Editing a nanobody against a DUF402 domain-containing protein from Serinicoccus chungangensis

Target sequence: MIKKVKRPAGVFTWKAHPLGEDEHGHWLFLGQGATWLGPHAAGRVSVDAVVLVSPGQPWVTWWVDDPADPGVELDVCLPPAPSEQGDRWSYVDLELDPVLHVRTGQVEVQDWDEFGESVDTGIMDRATADLALQTAQKLRHLLAGPAPEWLPLGWSRLARAAGRPAPGPDHYAP

Starting nanobody (VHH), numbered sequentially along the chain: DVQLQASGGGSVQAGGSLRLSCVASQNLLDFKELGWYRQVPGSQRERVALIVGFLLEFAGSVEGRFTISRDNAKNSIYLQMNNLKPEDSAVYYCRAWGKTEYWGQGTQVTVSS

Backbone model:
């Protein structure tokens, strides 16, 4: 299970299947139809996704295999916390989401409006806002540069968990 | 301007099925939210089923009975309604939202007991 805390919106949870841990962190899989619950809504995930939780890092990485727009989304957050059993992860979302659009190679940071509102209303204090900005800039540069080792691993882990062949070099190429 | 054309409404007996379709005049990828709302006279429009990015949302009253999908090549979204109940009778509206909000004209669904 993954628990995302958004302030002031509330808590979002996803049913996720653990794929194990490596030097990059903890891997989780959400298959099509996986349930999610929010403060005002519930539903299903419509595509396959993989999540990497790297303890101590102020972000969580999502590989989202949307056939129309596959992408890597980085939730800028306070460092994630495990449950006592280690089978659940919780993180406080800081609104900014660096995104790599795999087919175009475009990199952008999403949700600037939500971030600005959190700062303007005082929900997000200055130190946390500075952390979020610094992290988003770092991640934007990381996504625009040469792929880090863990980035292609996410696509390979997604394919294996979904029961699909590993994607070829052109599957996600611009 | 975006145009949404809804169809597939009609009359059906309880336990029956209907499939609603909504065709958009432009690419569905231009929108952040797509889906269906319904309205009974004298009440507010209520959410039925939405596509929000890679998340599907359902009203609790329809979960397990309705499914929502899209066909990006046809600029279309669909609502499959199974095991219909008299309480599902309403005008169903498709909605697309991105920078601004667009609504279809609505299609009547009537479920007889």
């Amino acid at each position: 299970m993954i628990k995302k805390v958004k302030r002031p919106a509330g808590v979002f949870t996803w049913k996720a299947h653990p794929l194990g841990e490596d030097e990059h962190g903890h891997w989780l899989f959400l298959g099509q139809g996986a349930t999610w619950l929010g403060p005002h809504a519930a539903g299903r995930v419509s595509v396959d996704a993989v999540v990497l939780v790297s303890p101590g890092q102020p972000w969580v990485t999502w590989w989202v295999d949307d056939p129309a727009d596959p992408g890597v989304e980085l939730d800028v957050c306070l460092p994630p916390a495990p449950s006592e059993q280690g089978d659940r992860w919780s993180y406080v979302d800081l609104e900014l989401d660096p995104v790599l659009h795999v087919r175009t190679g475009q990199v952008e940071v999403q949700d600037w409006d939500e971030f600005g509102e959190s700062v303007d209303t005082g929900i997000m204090d200055r130190a946390t806002a500075d952390l979020a900005l610094q992290t988003a800039q770092k991640l934007r540069h990381l996504l625009a540069g040469p792929a880090p080792e863990w980035l292609p691993l996410g696509w390979s882990r997604l394919a294996r968990a979904a029961g699909r062949p590993a994607p070829g070099p052109d599957h996600y190429a611009p | 301007d975006v145009q949404l054309q809804a169809s597939g409404g009609g009359s059906v007996q309880a336990g029956g099925s209907l499939r609603l379709s909504c065709v958009a005049s432009q690419n569905l990828l231009d929108f952040k939210e797509l889906g269906w709302y319904r309205q009974v006279p004298g009440s507010q429009r209520e959410r039925v089923a939405l596509i929000v990015g890679f998340l599907l949302e359902f009203a609790g009253s329809v979960e397990g009975r309705f499914t929502i999908s899209r066909d990006n090549a046809k600029n279309s979204i669909y609502l499959q309604m199974n095991n219909l109940k008299p309480e599902d009778s309403a005008v169903y509206y498709c909605r697309a939202w991105g920078k601004t909000e667009y609504w279809g004209q609505g299609t009547q669904v009537t479920v007889s007991s």

All structures and binding outcomes here were computed, and none came from an assay.

1. The predicted consequence of p.Gly53Arg with p.Leu56Ile, both in CDR2, was weakened binding. Gly53 had only grazed target Ser46, while Leu56 had lain against target Arg44 and Ser46 and hydrogen-bonded through its backbone to Trp36 and Arg44. The variant could not be placed reliably, and neither edit could be blamed alone. The starting sequence remained the working design.

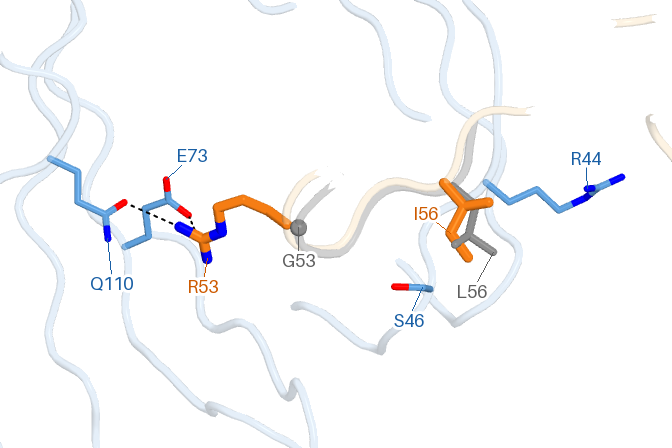
Edits p.Gly53Arg and p.Leu56Ile, with old side chains in gray, new ones in orange, and target Arg44, Ser46, Glu73 and Gln110 in blue. In every panel, a dashed line is a polar contact in that particular model; a bond that most other predictions lack is treated as absent in the text.

2. With p.Phe54Met and p.Leu56Gly, predicted binding stayed about level. Phe54 in CDR2 had rested on target Val45, Val47, Trp62 and Val64, with backbone hydrogen bonds to Ser46. In a shifted pose, Met54 touched Trp62, Val64 and Glu73, and the Gly56 backbone bonded to Ser46. Binder Leu55, Glu57 and Phe58 lost their contacts with Trp36, Ala41 and Ala42, respectively. Binder Val52 now met Trp36 and Lys32 formed a salt bridge with target Glu114, perhaps compensating. The pair was not kept.

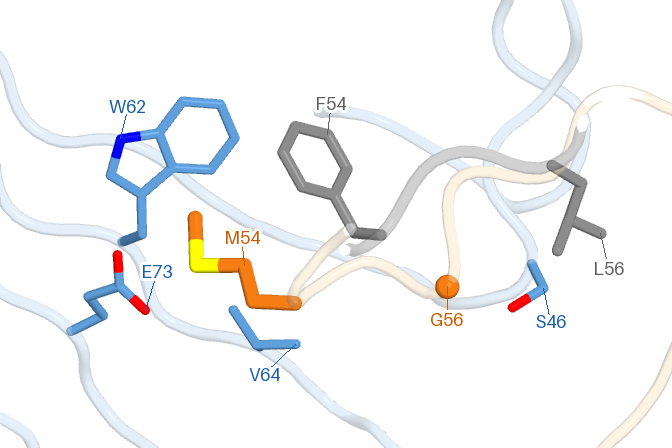
Edits p.Phe54Met and p.Leu56Gly with target Ser46, Trp62, Val64 and Glu73, the old binder laid onto the new pose.

3. Variant p.Phe58Tyr, in CDR2, was annotated as lowering predicted affinity. Phe58 had paired its backbone with that of target Ala42, and the variant had no dependable pose. A backbone bond did not explain why an added ring hydroxyl should matter. Phe58 stayed.

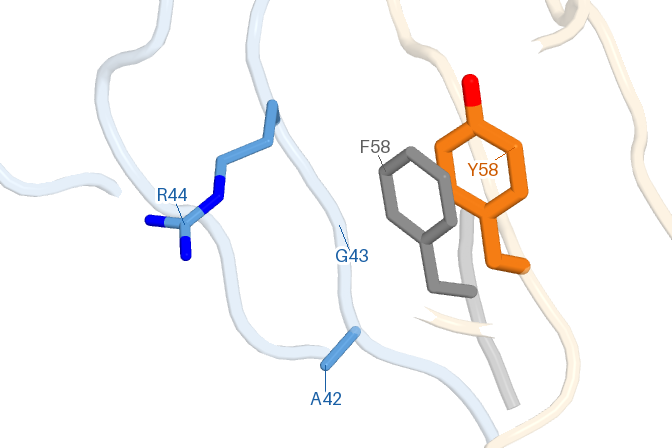
Edit p.Phe58Tyr beside target Ala42, Gly43 and Arg44.

4. The modelled outcome of p.Leu29Gln for engagement of the target was essentially no change. Leu29 in CDR1 had leaned on target Ala68. Tolerance of a polar replacement suggested that this small hydrophobic contact mattered little, although the variant's placement was uncertain. Leu29 was retained.

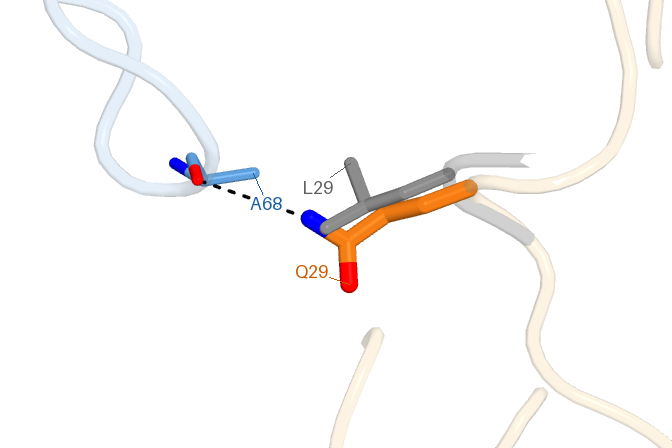
Edit p.Leu29Gln beside target Ala68.

5. In summary, p.Phe58Ile was a predicted setback and was discarded. No trustworthy pose showed whether the backbone bond to target Ala42 survived. Together with round 3, this suggested that neither a more polar ring nor a branched aliphatic side chain could stand in for phenylalanine.

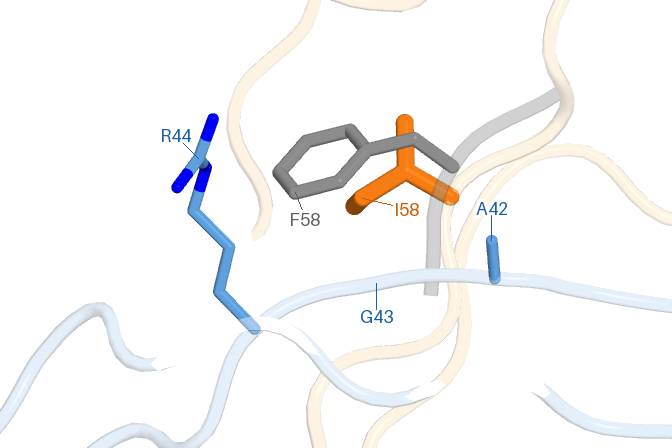
Edit p.Phe58Ile beside target Ala42, Gly43 and Arg44.

6. The computed consequence of p.Gly53Tyr with p.Phe54Arg was weaker binding, and both were dropped. The binder's position was left unresolved. Arginine plausibly suited the hydrophobic Val45, Val47, Trp62 and Val64 of the target less well than Phe54 had, but the new bulk at position 53 could also have been responsible.

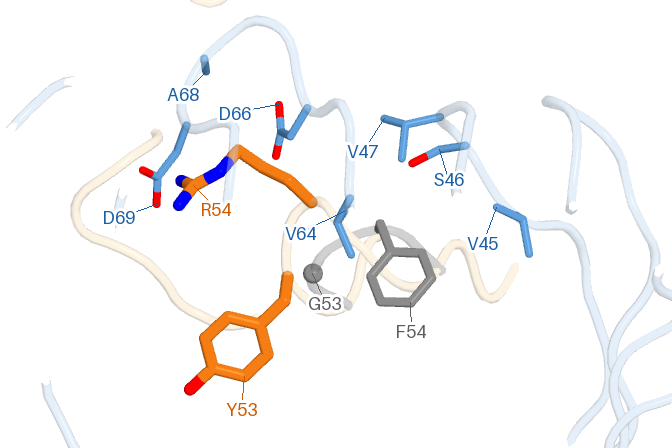
Edits p.Gly53Tyr and p.Phe54Arg near target Val45, Ser46, Val47 and Val64, the variant laid onto the earlier design's pose.

7. With p.Phe54Val and p.Leu56Tyr, predicted binding went down. Valine may have been too short to cover the target patch under Phe54, or tyrosine may have fitted poorly where Leu56 met target Arg44 and Ser46. No firm pose emerged to distinguish these possibilities, and the working design stood.

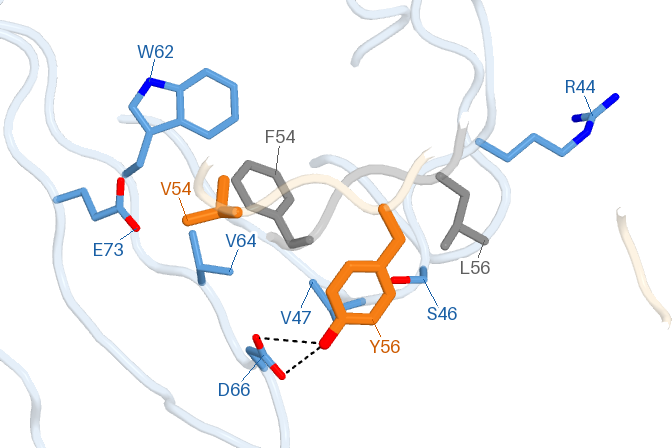
Edits p.Phe54Val and p.Leu56Tyr with target Arg44, Ser46, Val47, Trp62 and Val64.

8. Variant p.Leu28Val was annotated as roughly preserving predicted affinity. This CDR1 position made no lasting contact with the target as either residue, consistent with the indifference to a shorter side chain. The edit was not carried forward.

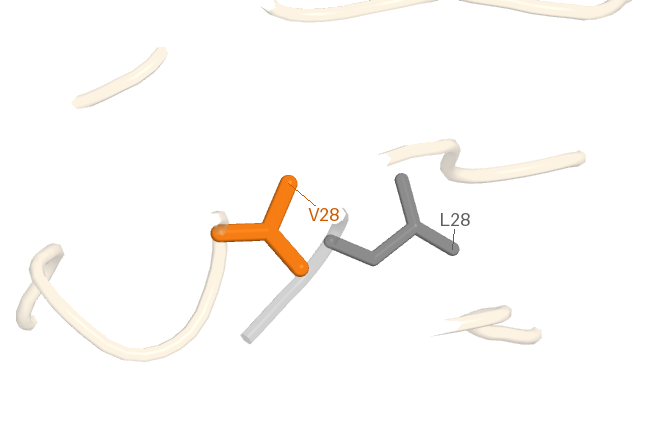
Edit p.Leu28Val, with no target residue close enough to be drawn.

9. The outcome of p.Leu55Phe for modelled engagement was a loss. Leu55 in CDR2 had packed against target Trp36, whereas the variant could not be positioned with confidence. Aromatic rings can pack well on tryptophan, but this spot may have lacked room for one. Leu55 stayed.

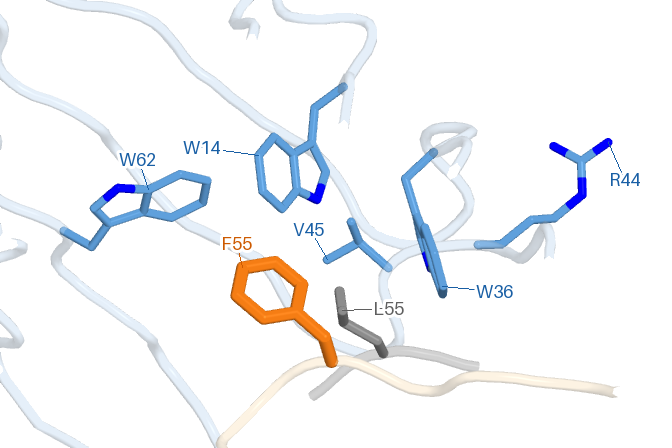
Edit p.Leu55Phe among target Trp14, Trp36, Arg44, Val45 and Trp62.

10. In summary, p.Leu56Arg was a computed setback and was not adopted. Leu56 had lain against target Arg44, so the edit may have brought like charges together and disturbed the backbone bonds to Trp36 and Arg44. The pose was too uncertain to confirm this.

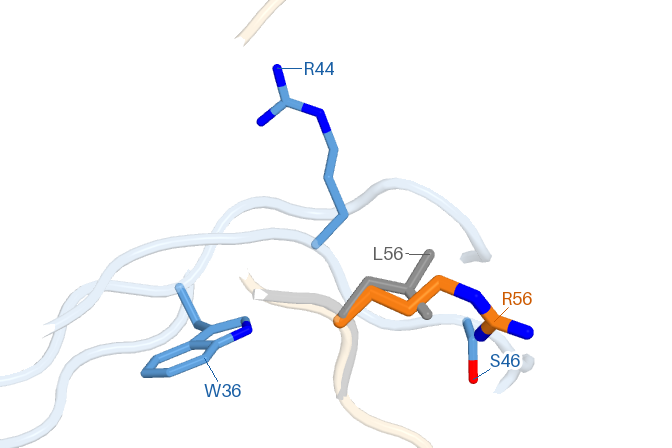
Edit p.Leu56Arg near target Trp36, Arg44 and Ser46, the variant laid onto the earlier design's pose.

11. The predicted consequence of p.Glu57Asp, in CDR2, was weakened binding. Glu57 had rested against target Trp36 and Ala41, and the variant lacked a settled pose. Aspartate kept the charge but was one methylene shorter, which suggested that reach mattered. Glu57 was retained.

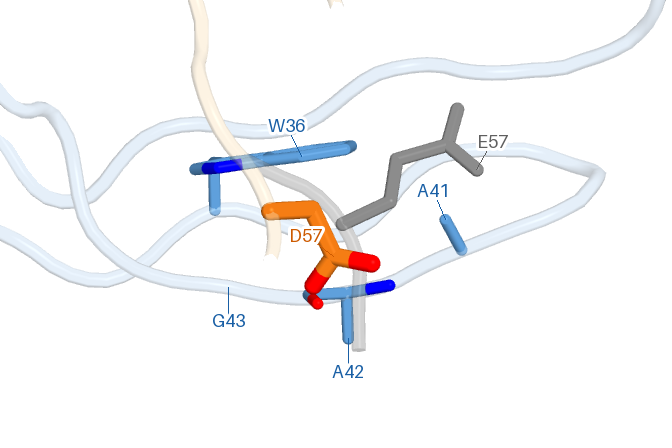
Edit p.Glu57Asp with target Trp36, Ala41, Ala42 and Gly43.

12. With p.Gly53Tyr alone, expected binding fell, and the edit was set aside. Gly53 had scarcely met target Ser46, and the variant's placement was unreliable. Glycine may have provided clearance or a backbone shape that larger residues could not. This edit could have accounted for the loss in round 6 without any help from Arg54.

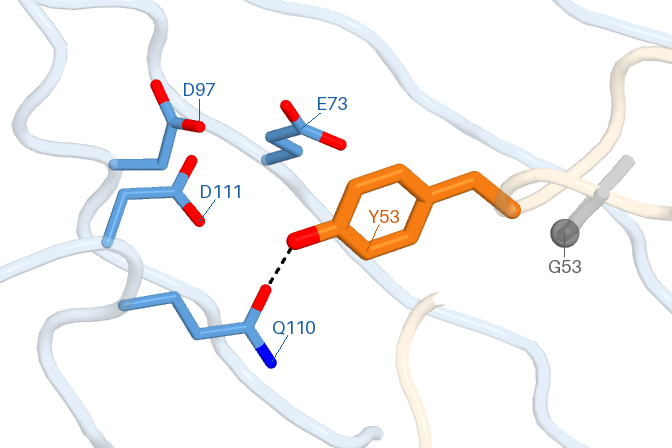
Edit p.Gly53Tyr with target Glu73, Asp97, Gln110 and Asp111.

13. Variant p.Glu57Leu was annotated as affinity-lowering in the predictions and was not kept. Leucine might have seemed suited to packing on target Trp36 and Ala41, yet no convincing pose resulted. With round 11, this implied that glutamate's unbranched length and polar tip served better than charge or hydrophobicity alone.

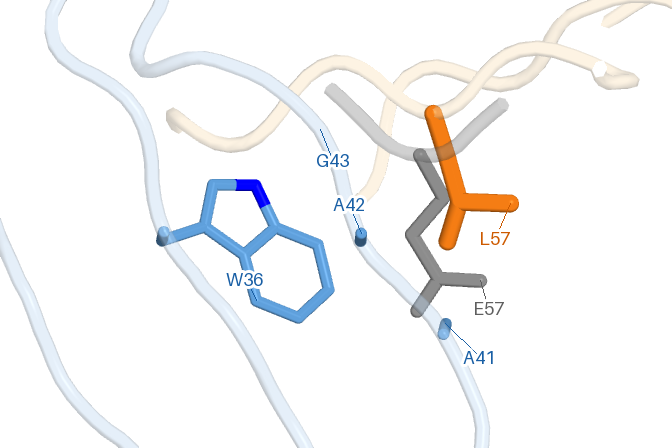
Edit p.Glu57Leu with target Trp36, Ala41, Ala42 and Gly43.

14. The outcome of p.Phe54Tyr for predicted engagement was a loss. The ring that had sat on target Val45, Val47, Trp62 and Val64 gained only a hydroxyl, but the binder could no longer be placed securely. That hydroxyl may have pointed where it found no hydrogen-bond partner. The working design was unchanged.

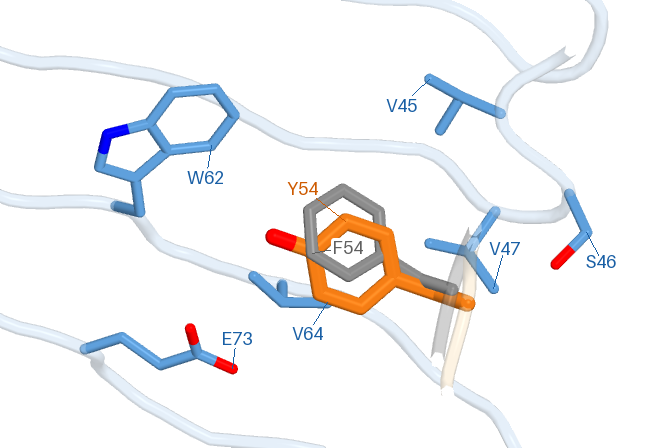
Edit p.Phe54Tyr among target Val45, Ser46, Val47, Trp62, Val64 and Glu73.

15. In summary, p.Phe54Trp was a predicted improvement. Trp54 kept the packing on target Val45, Val47, Trp62 and Val64 and the backbone bonds to Ser46, and added a hydrogen bond to Glu73. The indole apparently combined a broad hydrophobic face with a donor better placed than tyrosine's. Binder Leu55 also gained contact with Val45, while framework Arg70 lost its salt bridge to target Asp66. The variant became the working design.

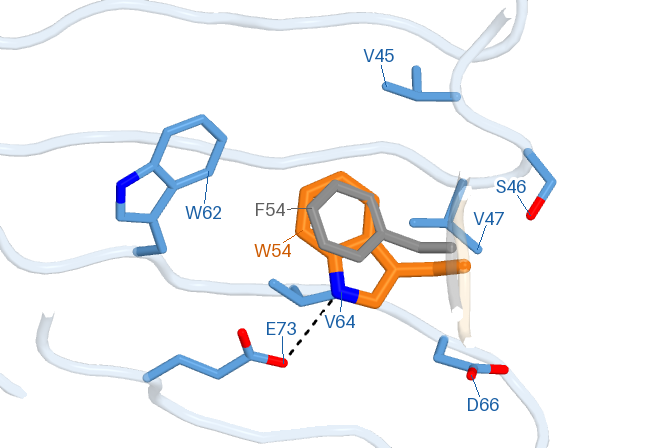
Edit p.Phe54Trp among target Val45, Ser46, Val47, Trp62, Val64, Asp66 and Glu73.

16. The consequence of p.Glu57Asp, now alongside Trp54, was weaker predicted binding. As in round 11, shortening the side chain that lay on target Trp36 and Ala41 left the pose in doubt. The gain at position 54 did not make the edit tolerable, and Glu57 stayed.

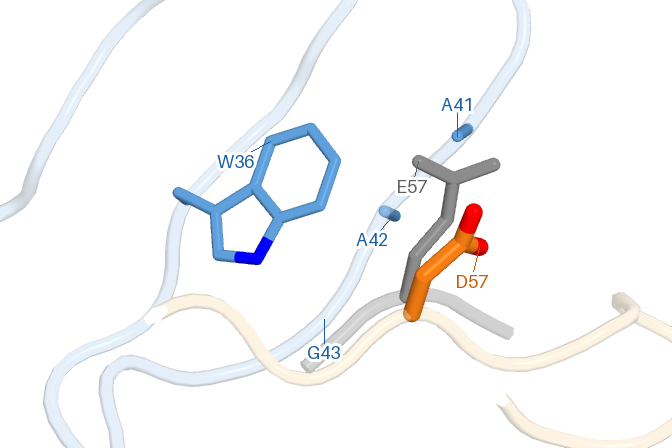
Edit p.Glu57Asp in the Trp54 design, with target Trp36, Ala41, Ala42 and Gly43.

17. With p.Trp97Tyr and p.Thr100Arg, predicted binding went up. Neither CDR3 position touched the target consistently before or after, so the contacts did not explain the gain. An indirect effect on the nanobody's own structure was possible, but neither edit was tested alone. Both entered the working design.

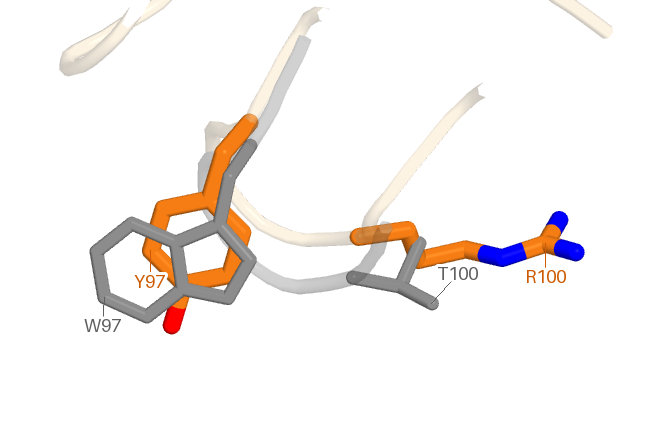
Edits p.Trp97Tyr and p.Thr100Arg, with no target residue close enough to be drawn.

18. Variant p.Leu55Ile was annotated as enhancing predicted affinity. Ile55 kept the contact with target Trp36 but gave up Val45, and binder Phe58 newly settled against target Gly43. Isoleucine branches near the backbone and favors extended conformations, so it may have steadied this stretch along the target strand without the bulk of phenylalanine. The edit was kept.

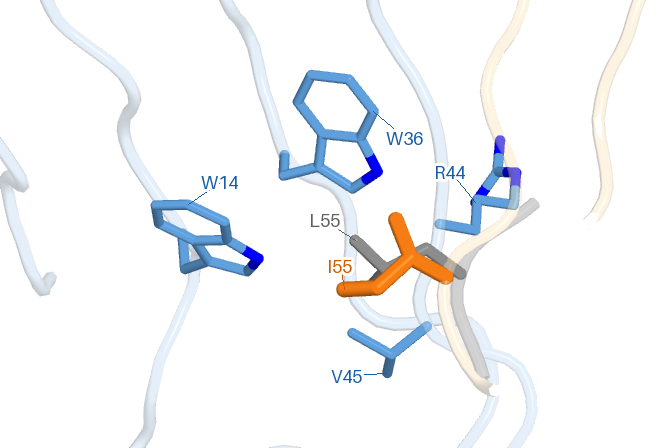
Edit p.Leu55Ile among target Trp14, Trp36, Arg44 and Val45.

The best design overall carried p.Phe54Trp, p.Leu55Ile, p.Trp97Tyr and p.Thr100Arg. It was predicted to bind far better than the start, with moderate confidence in the modelled interface.

Final sequence: DVQLQASGGGSVQAGGSLRLSCVASQNLLDFKELGWYRQVPGSQRERVALIVGWILEFAGSVEGRFTISRDNAKNSIYLQMNNLKPEDSAVYYCRAYGKREYWGQGTQVTVSS

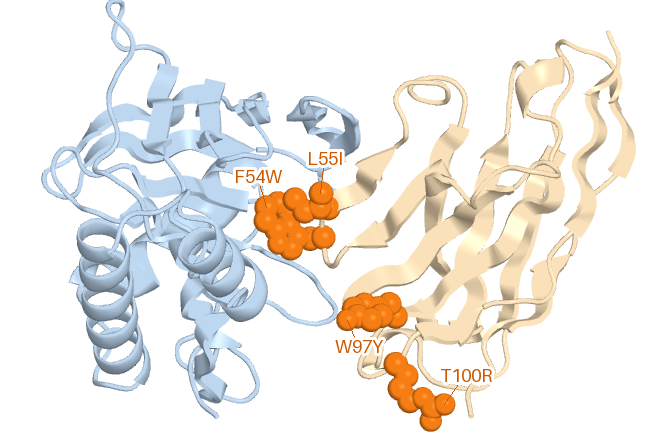
The whole final complex, with the target in pale blue, the binder in pale orange and side chains that differ from the start as orange spheres.

In the final model, CDR2 residues 54 to 58 carried the interface, pairing their backbone with target Ala42, Arg44 and Ser46. Outside that stretch, binder Leu29 touched target Ala68, and framework Arg47 hydrogen-bonded to the backbone of target His40.

The predictions favored tryptophan at binder position 54, covering the target's Val45, Val47, Trp62 and Val64 while bonding to Glu73, and a compact aliphatic residue, preferably isoleucine, at 55 against Trp36. They supported keeping glycine at 53, leucine at 56 against Ser46, glutamate at 57 against Trp36 and Ala41, and phenylalanine at 58 against Gly43. The CDR3 pair Tyr97 and Arg100 helped for reasons that remained unclear, and the CDR1 edits made little difference. The predictions argued against bulk at 53, phenylalanine at 55, arginine at 56, aspartate or leucine at 57, isoleucine at 58, and tyrosine at either 54 or 58.